The surface this binder covers is a mostly helical face of a DUF3077 domain-containing protein from a Candidatus Competibacteraceae bacterium. It is rich in leucines and other nonpolar side chains, with charged residues around them.

Target sequence: MTDHSNSNPGRKPVAEMPLPPTQEPGCGDLHQARITLEHELGLAQHASRSAVDILQQALYLMQQIESGNKPTKLLSTVADHIRSALALLDNEVTRD

The starting design is an 83-residue minibinder: MAAARSAAKREAAKMILPMLEVMLYRLSFILARLQDDEYEAAGGSPKPSDPEERKRRLKEYQDLIDEFEEIWEKWDRIRRKLA

Backbone model:
Amino acid sequence: MTDHSNSNPGRKPVAEMPLPPTQEPGCGDLHQARITLEHELGLAQHASRSAVDILQQALYLMQQIESGNKPTKLLSTVADHIRSALALLDNEVTRD
Amino acid sequence: MAAARSAAKREAAKMILPMLEVMLYRLSFILARLQDDEYEAAGGSPKPSDPEERKRRLKEYQDLIDEFEEIWEKWDRIRRKLA
């Protein structure tokens, strides 16, 4: 019995972004990404301390999400942090 | 103006953007899984079907997906400015 009633065109798939990996990354991958990001952020501290602080908060929240706590509130907070960091970086790279 | 400070800030952005790509990629994967799980729950989970709650959760996921798509676009725009 066909249970899919129809293709609803109102859904916007997230797959329109860059292709995600087919396998879920493990906890070790996120840990390694954090170490690399902390190193790169340390090098950037002279140039953009506020963006570095914001991204460190986002990384902490991502680790909480990866531990199995995935409330939309945490994801929204991470989005806000990343957006704020990008706004700071955008301001710096568009400066003449 | 401090041109050396401006150049350092551009170099810091070049170093930070790849790490942001990793973060965004992972979050996009998590969102895709959450949305798929909610759709599958409508068809396979033994949860009570409360149409209002399901509609609310699907809207929350779609709003987040839309937010991350906008963030991806901004990330890409900054990357291109640095190229």
């Amino acid at each position: 019995m066909t249970d899919h009633s129809n293709s609803n065109p109102g859904r916007k798939p997230v797959a329109e972004m860059p292709l995600p990996p087919t396998q879920e990354p493990g906890c070790g991958d996120l840990h390694q990404a954090r170490i690399t990001l902390e190193h790169e952020l340390g090098l950037a501290q002279h140039a953009s301390r506020s963006a570095v602080d914001i991204l460190q908060q986002a990384l902490y929240l991502m680790q909480q999400i990866e531990s199995g706590n995935k409330p939309t509130k945490l994801l929204s907070t991470v989005a806000d942090h990343i957006r704020s960091a990008l706004a700071l970086l955008d301001n710096e790279v568009t400066r003449d | 103006m401090a041109a050396a400070r401006s150049a350092a800030k551009r170099e810091a952005a070049k170093m930070i953007l790849p790490m942001l790509e990793v973060m965004l990629y992972r979050l996009s994967f998590i969102l895709a899984r959450l949305q798929d799980d909610e759709y599958e729950a409508a068809g396979g989970s033994p949860k009570p079907s409360d149409p209002e709650e399901r509609k609310r959760r699907l809207k929350e996921y779609q709003d987040l997906i839309d937010e991350f798509e906008e963030i991806w676009e901004k990330w890409d725009r900054i990357r291109r400015k640095l190229a």

Two binder helices lie against the target. The first contributes I16, M19, L20 and M23, among others, and the second L64, I71, W75 and I78. Every structure and binding effect here is computed, and none is measured. Each step mutates the running best, which at first is the starting design.

Step 1 changes Q to Y at position 62 and L to Q at position 82, and predicted affinity is lower. Position 62 has no stable target contact either way. Binder L82 rests against target V93, whereas the glutamine does not, and the binder shifts. Losing that nonpolar contact is a plausible cause, though the two mutations aren't separated. Both are dropped.

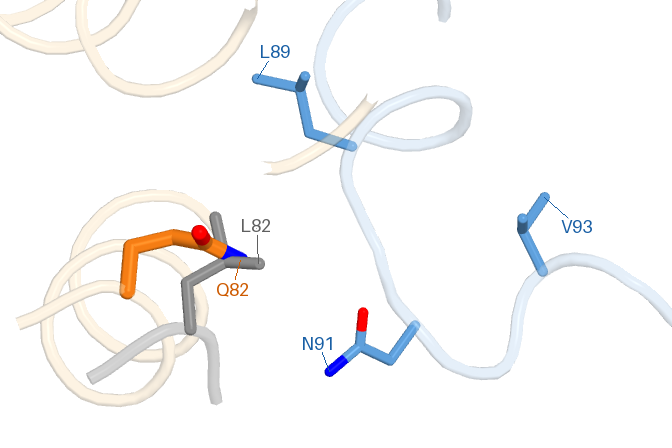
L to Q at position 82, with the old side chain gray, the new one orange and target L89, N91 and V93 blue. The close-ups each come from a single predicted structure, whose polar contacts are dashed; some don't hold up in repeat predictions, and the text doesn't count them.

In step 2, M to L at position 23 lowers predicted affinity. The methionine reaches target L55, A58, L59, M62 and I82, while leucine keeps only L55, L59 and M62. Both are hydrophobic, so shape probably matters: a long, flexible chain may fill this patch better than a shorter, branched one. Methionine stays.

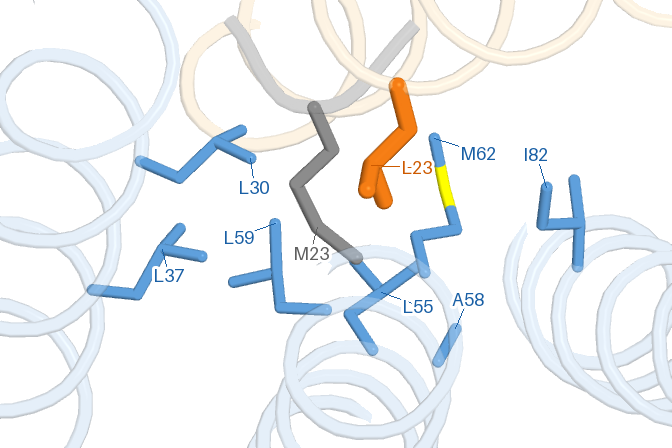
M to L at position 23, among target residues including L55, A58, L59, M62 and I82.

Step 3 pairs Y to I at position 39 with E to A at position 67, leaving predicted affinity about the same. Neither residue at 39 holds a target contact. Binder E67 forms a salt bridge with target R83 but also sits near the target's negative D80. Alanine removes attraction and repulsion together, which may roughly cancel, and binder E70 picks up a bridge to R83. The running best is unchanged.

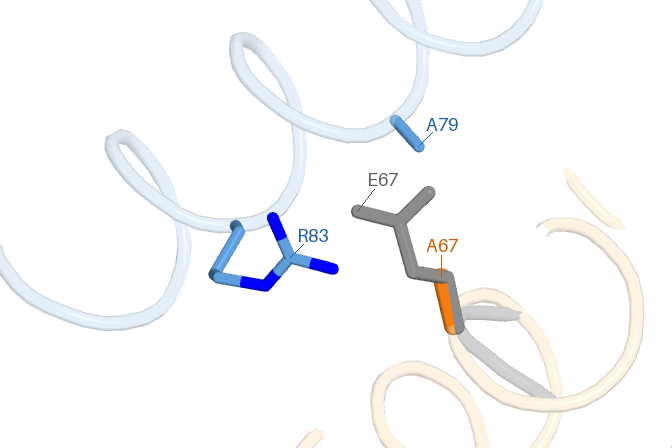
E to A at position 67 beside target A79 and R83, with the old binder overlaid on the new pose.

With D to E at position 36, step 4 gives essentially unchanged predicted affinity. The binder shifts, but the charge is conserved and neither side chain steadily engages the target, so a neutral result is unsurprising. The mutation isn't kept.

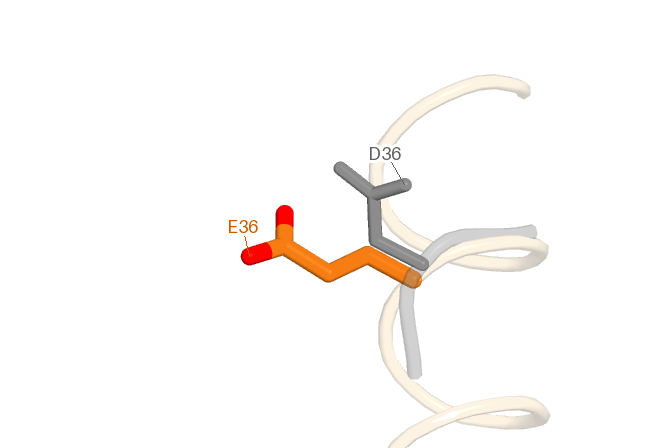
D to E at position 36, with the old binder overlaid on the new pose and no target residue near enough to draw.

Step 5 is I to V at position 16, and predicted affinity is higher. Isoleucine touches target L41, A44 and L89. Valine keeps L89 but moves to S48 and V52 as the binder repositions. The backbone of binder A13 now hydrogen-bonds to target S48, binder K9 meets target A44, and binder M19 meets target L55, although some contacts elsewhere go. Trimming one carbon seems to let the first helix settle into a better seat. This becomes the running best.

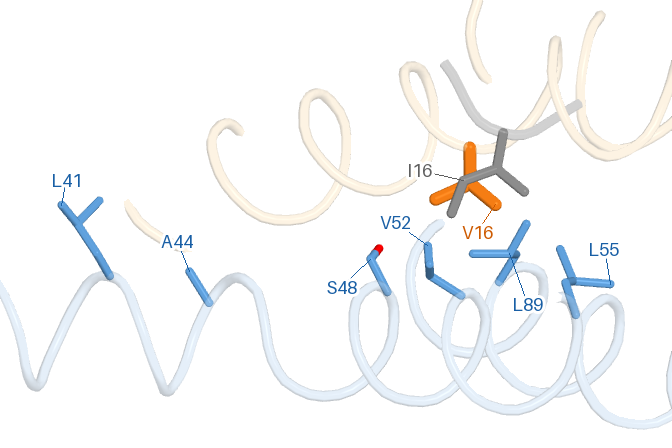
I to V at position 16, with target L41, A44, S48, V52, L55 and L89.

Changing M to A at position 19 in step 6 brings predicted affinity down. Alanine loses the contact with target L55, and the binder also gives up the A13 hydrogen bond and V16's contacts with target S48 and V52. The long methionine may help hold that whole stretch of helix in place, and it is retained.

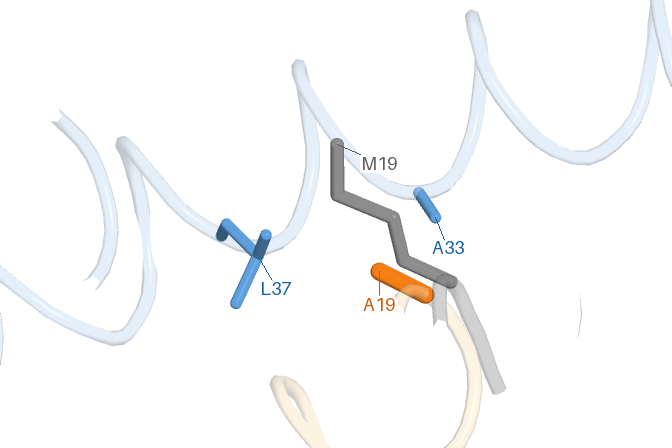
M to A at position 19 near target A33 and L37, with the old binder superimposed on the new pose.

Step 7 combines R to D at position 5 with A to Q at position 12, for a lower predicted affinity. Binder R5 has a salt bridge to target E40, which a negative aspartate cannot make. Binder A12 only grazes target Q45 and S48, while the larger glutamine lies against target A44, and the hydrogen bond to S48 disappears. Either the charge reversal or the added bulk could be responsible. Neither is carried forward.

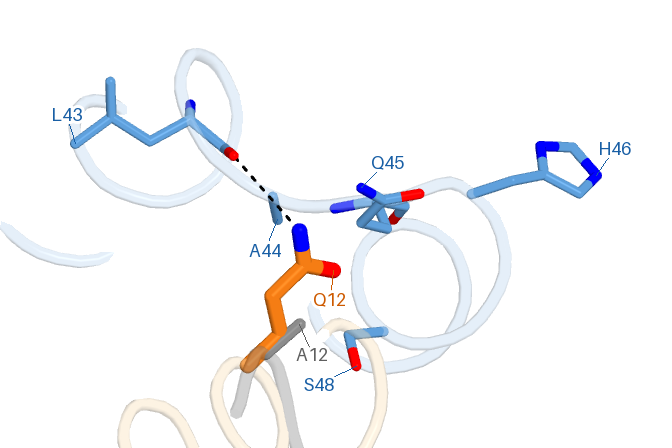
A to Q at position 12 near target A44, Q45 and S48, with the old binder overlaid on the new pose.

Step 8 makes A to L at position 8 and K to R at position 74. Predicted affinity comes out higher. Leucine turns a glancing contact with target A44 into proper packing. Arginine keeps the lysine's contact with target L86, and adds target A87 and a salt bridge to target D90. Both plausibly help by reaching farther, but their shares can't be told apart. Both join the running best.

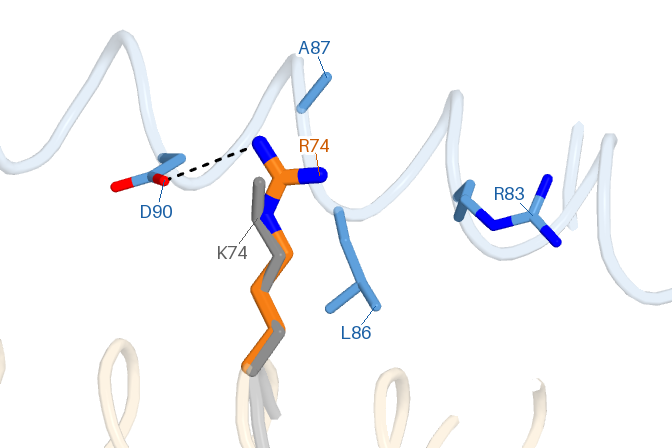
K to R at position 74, with target R83, L86, A87 and D90.

Step 9 applies M to A at position 19 to this new background, and predicted affinity is far lower. Methionine here lies on target L55 and Q56, while alanine ends up by target A33, T36 and L37. The binder's A13 and V16 lose target S48, and its L8 leaves target A44. As in step 6, the methionine appears to keep the first helix seated, so it stays.

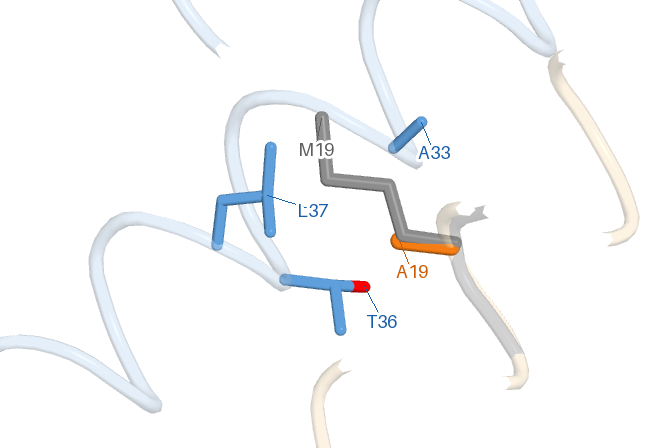
M to A at position 19 by target A33, T36 and L37, with the old binder placed on the new pose.

In step 10, L to I at position 34 and L to R at position 64 together raise predicted affinity. Position 34 touches target T72 before and after. Binder L64 sits against target L75 and S76, which the arginine only brushes. Elsewhere, binder I30 gains target M62 and binder E70 bridges to target R83, while binder L27 and F68 lose contacts. This mixed exchange doesn't clearly explain the gain. The pair is carried forward in the running best.

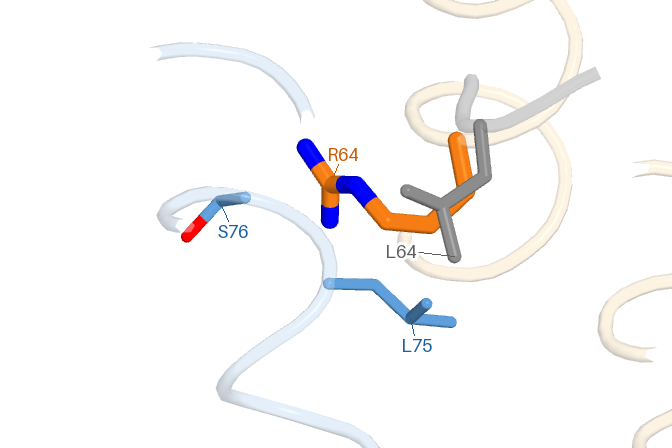
L to R at position 64, next to target L75 and S76.

Step 11, A to V at position 12, gives a much lower predicted affinity. Alanine now rests on target Q45. Valine contacts target S48 instead, while binder A13 loses its hydrogen bond there and binder V16 loses target S48 and V52. Glutamine at this position in step 7 came with similar losses, which suggests there is room only for a small side chain. Alanine is kept.

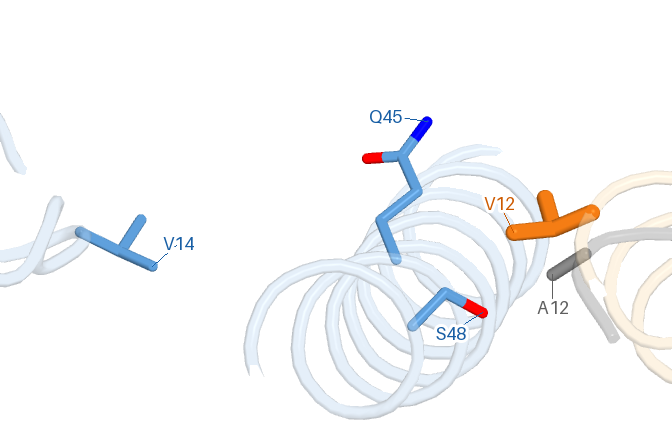
A to V at position 12, with target V14, Q45 and S48.

Step 12 introduces M to R at position 19 and R to Q at position 26, and predicted affinity falls sharply. Arginine at 19 touches target V52 in place of L55 and Q56, so length alone may not substitute for methionine's nonpolar character. Glutamine at 26 trades a salt bridge with target E66 for contact with target L59. Binder R33 takes over the bridge, but the hydrogen bond to target S48 is lost. Either mutation could be at fault, and both are discarded.

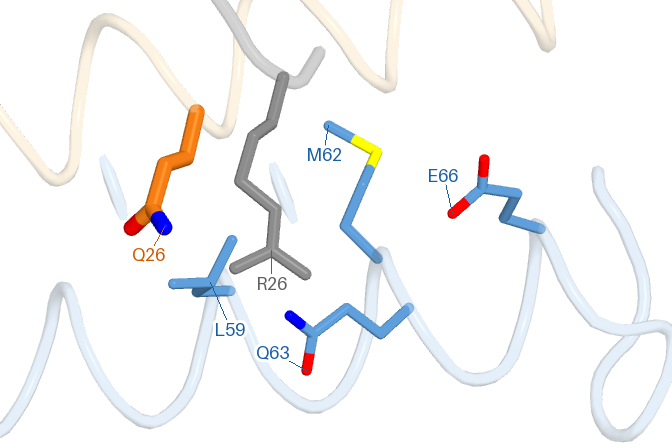
R to Q at position 26, with target L59, M62, Q63 and E66.

For step 13, the mutations are A to L at position 13 and I to E at position 78. Predicted affinity is far lower, and no reliable bound arrangement emerges, so new contacts can't be read. In the running best, A13 has its backbone against target S48, and I78 lies on target L86, L89 and D90. Leucine might crowd the first site, and glutamate would bring a negative charge to leucines and an aspartate at the second. Neither is kept.

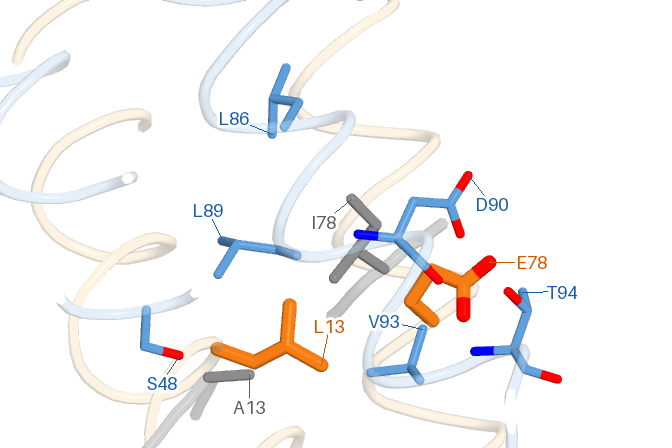
A to L at position 13 and I to E at position 78, overlaid on the earlier pose, with target residues including S48, L86, L89 and D90.

Step 14 changes E to H at position 11, and the drop in predicted affinity is large. Neither residue has a lasting target contact, so local contacts don't explain it. The binder does shift, with its R5, L8 and K9 losing target E40, L41 and A44 respectively. Glutamate stays.

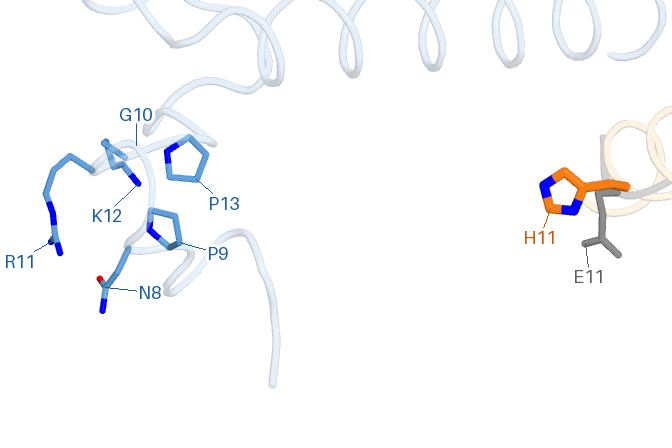
E to H at position 11, with the target stretch from N8 to P13.

With S to E at position 6 and R to L at position 26, step 15 ends up much lower in predicted affinity. Binder S6 hydrogen-bonds to target D96 and binder R26 pairs with target E66. Neither replacement keeps a stable contact, and the binder adopts a different pose. Glutamate may be repelled by D96, and leucine cannot form a salt bridge, but the effects aren't separated. The running best stands.

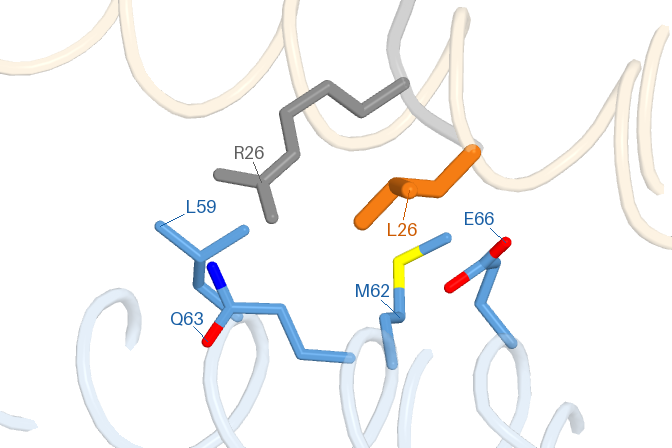
R to L at position 26, with target L59, M62, Q63 and E66.

Step 16 couples I to A at position 71 with K to Y at position 81, lowering predicted affinity steeply. The variant can't be placed on the target with confidence. Beforehand, binder I71 contacts target A79 and R83, and binder K81 bridges to target D90 while leaning on target V93. Lost nonpolar bulk, a lost charge pair or both could loosen the second helix. The pair is dropped.

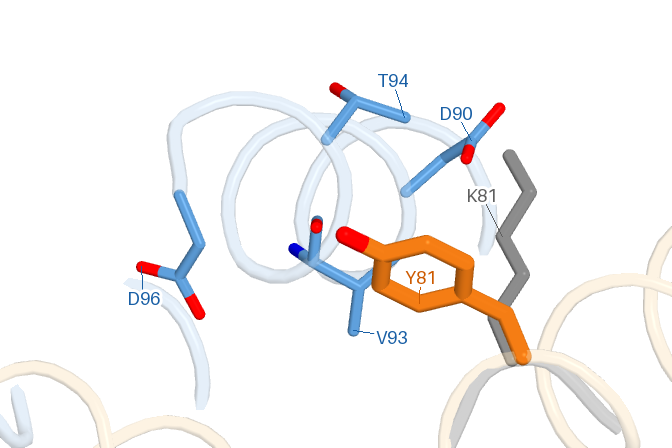
K to Y at position 81, overlaid on the earlier pose, with target D90, V93, T94 and D96.

In step 17, I to Q at position 78 leaves predicted affinity far lower, again without a trustworthy pose. Isoleucine's contacts are target L86, L89 and D90. Unlike step 13, this isolates the position, and even an uncharged polar replacement does badly. The likely reading is that the target's leucines need a hydrophobic partner here. Isoleucine remains.

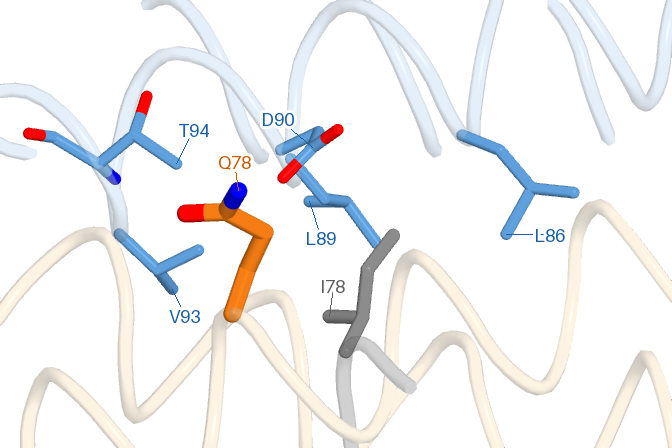
I to Q at position 78, overlaid on the earlier pose, with target L86, L89, D90, V93 and T94.

The best design overall is the one from step 10, with far higher predicted affinity than the start. It carries A to L at position 8, I to V at position 16, L to I at position 34, L to R at position 64 and K to R at position 74.

Final sequence: MAAARSALKREAAKMVLPMLEVMLYRLSFILARIQDDEYEAAGGSPKPSDPEERKRRLKEYQDRIDEFEEIWERWDRIRRKLA

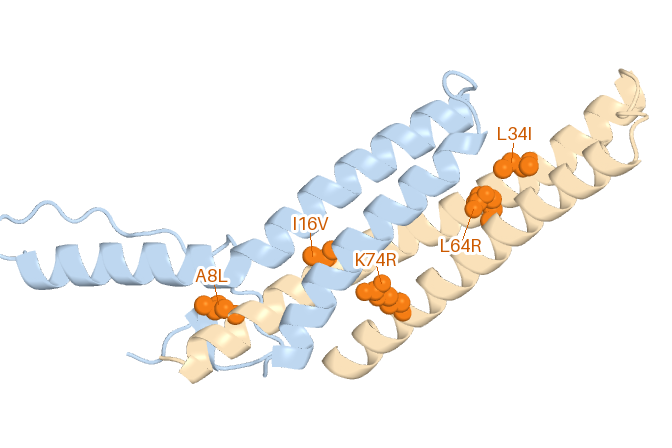
The final complex, with the target pale blue, the binder pale orange and side chains that differ from the start as orange spheres.

Against this target, the predictions favor nonpolar side chains of well-matched size along the binder's first helix. That means valine at 16 against target S48, V52 and L89, methionine at 19 against target L55 and Q56, and methionine at 23 against target L55, A58, L59 and M62. Alanine suits position 12, and probably 13, where the binder's backbone hydrogen-bonds to target S48. On the second helix, they favor a hydrophobic isoleucine at 78 over target L86 and L89. Binder L8, I34, I71 and R74 add packing, though each was changed only alongside another mutation.

Around this core, the favored design complements the target's charges: binder R5 with target E40, R10 with D96, R26 with E66, K81 with D90, and E67 and E70 with R83. The individual worth of these pairs is less certain. The predictions argue against enlarging binder position 12, shortening 19, putting leucine at 23 or making 78 polar. They also disfavor histidine in place of binder E11, so a position without steady contacts is not automatically free to change.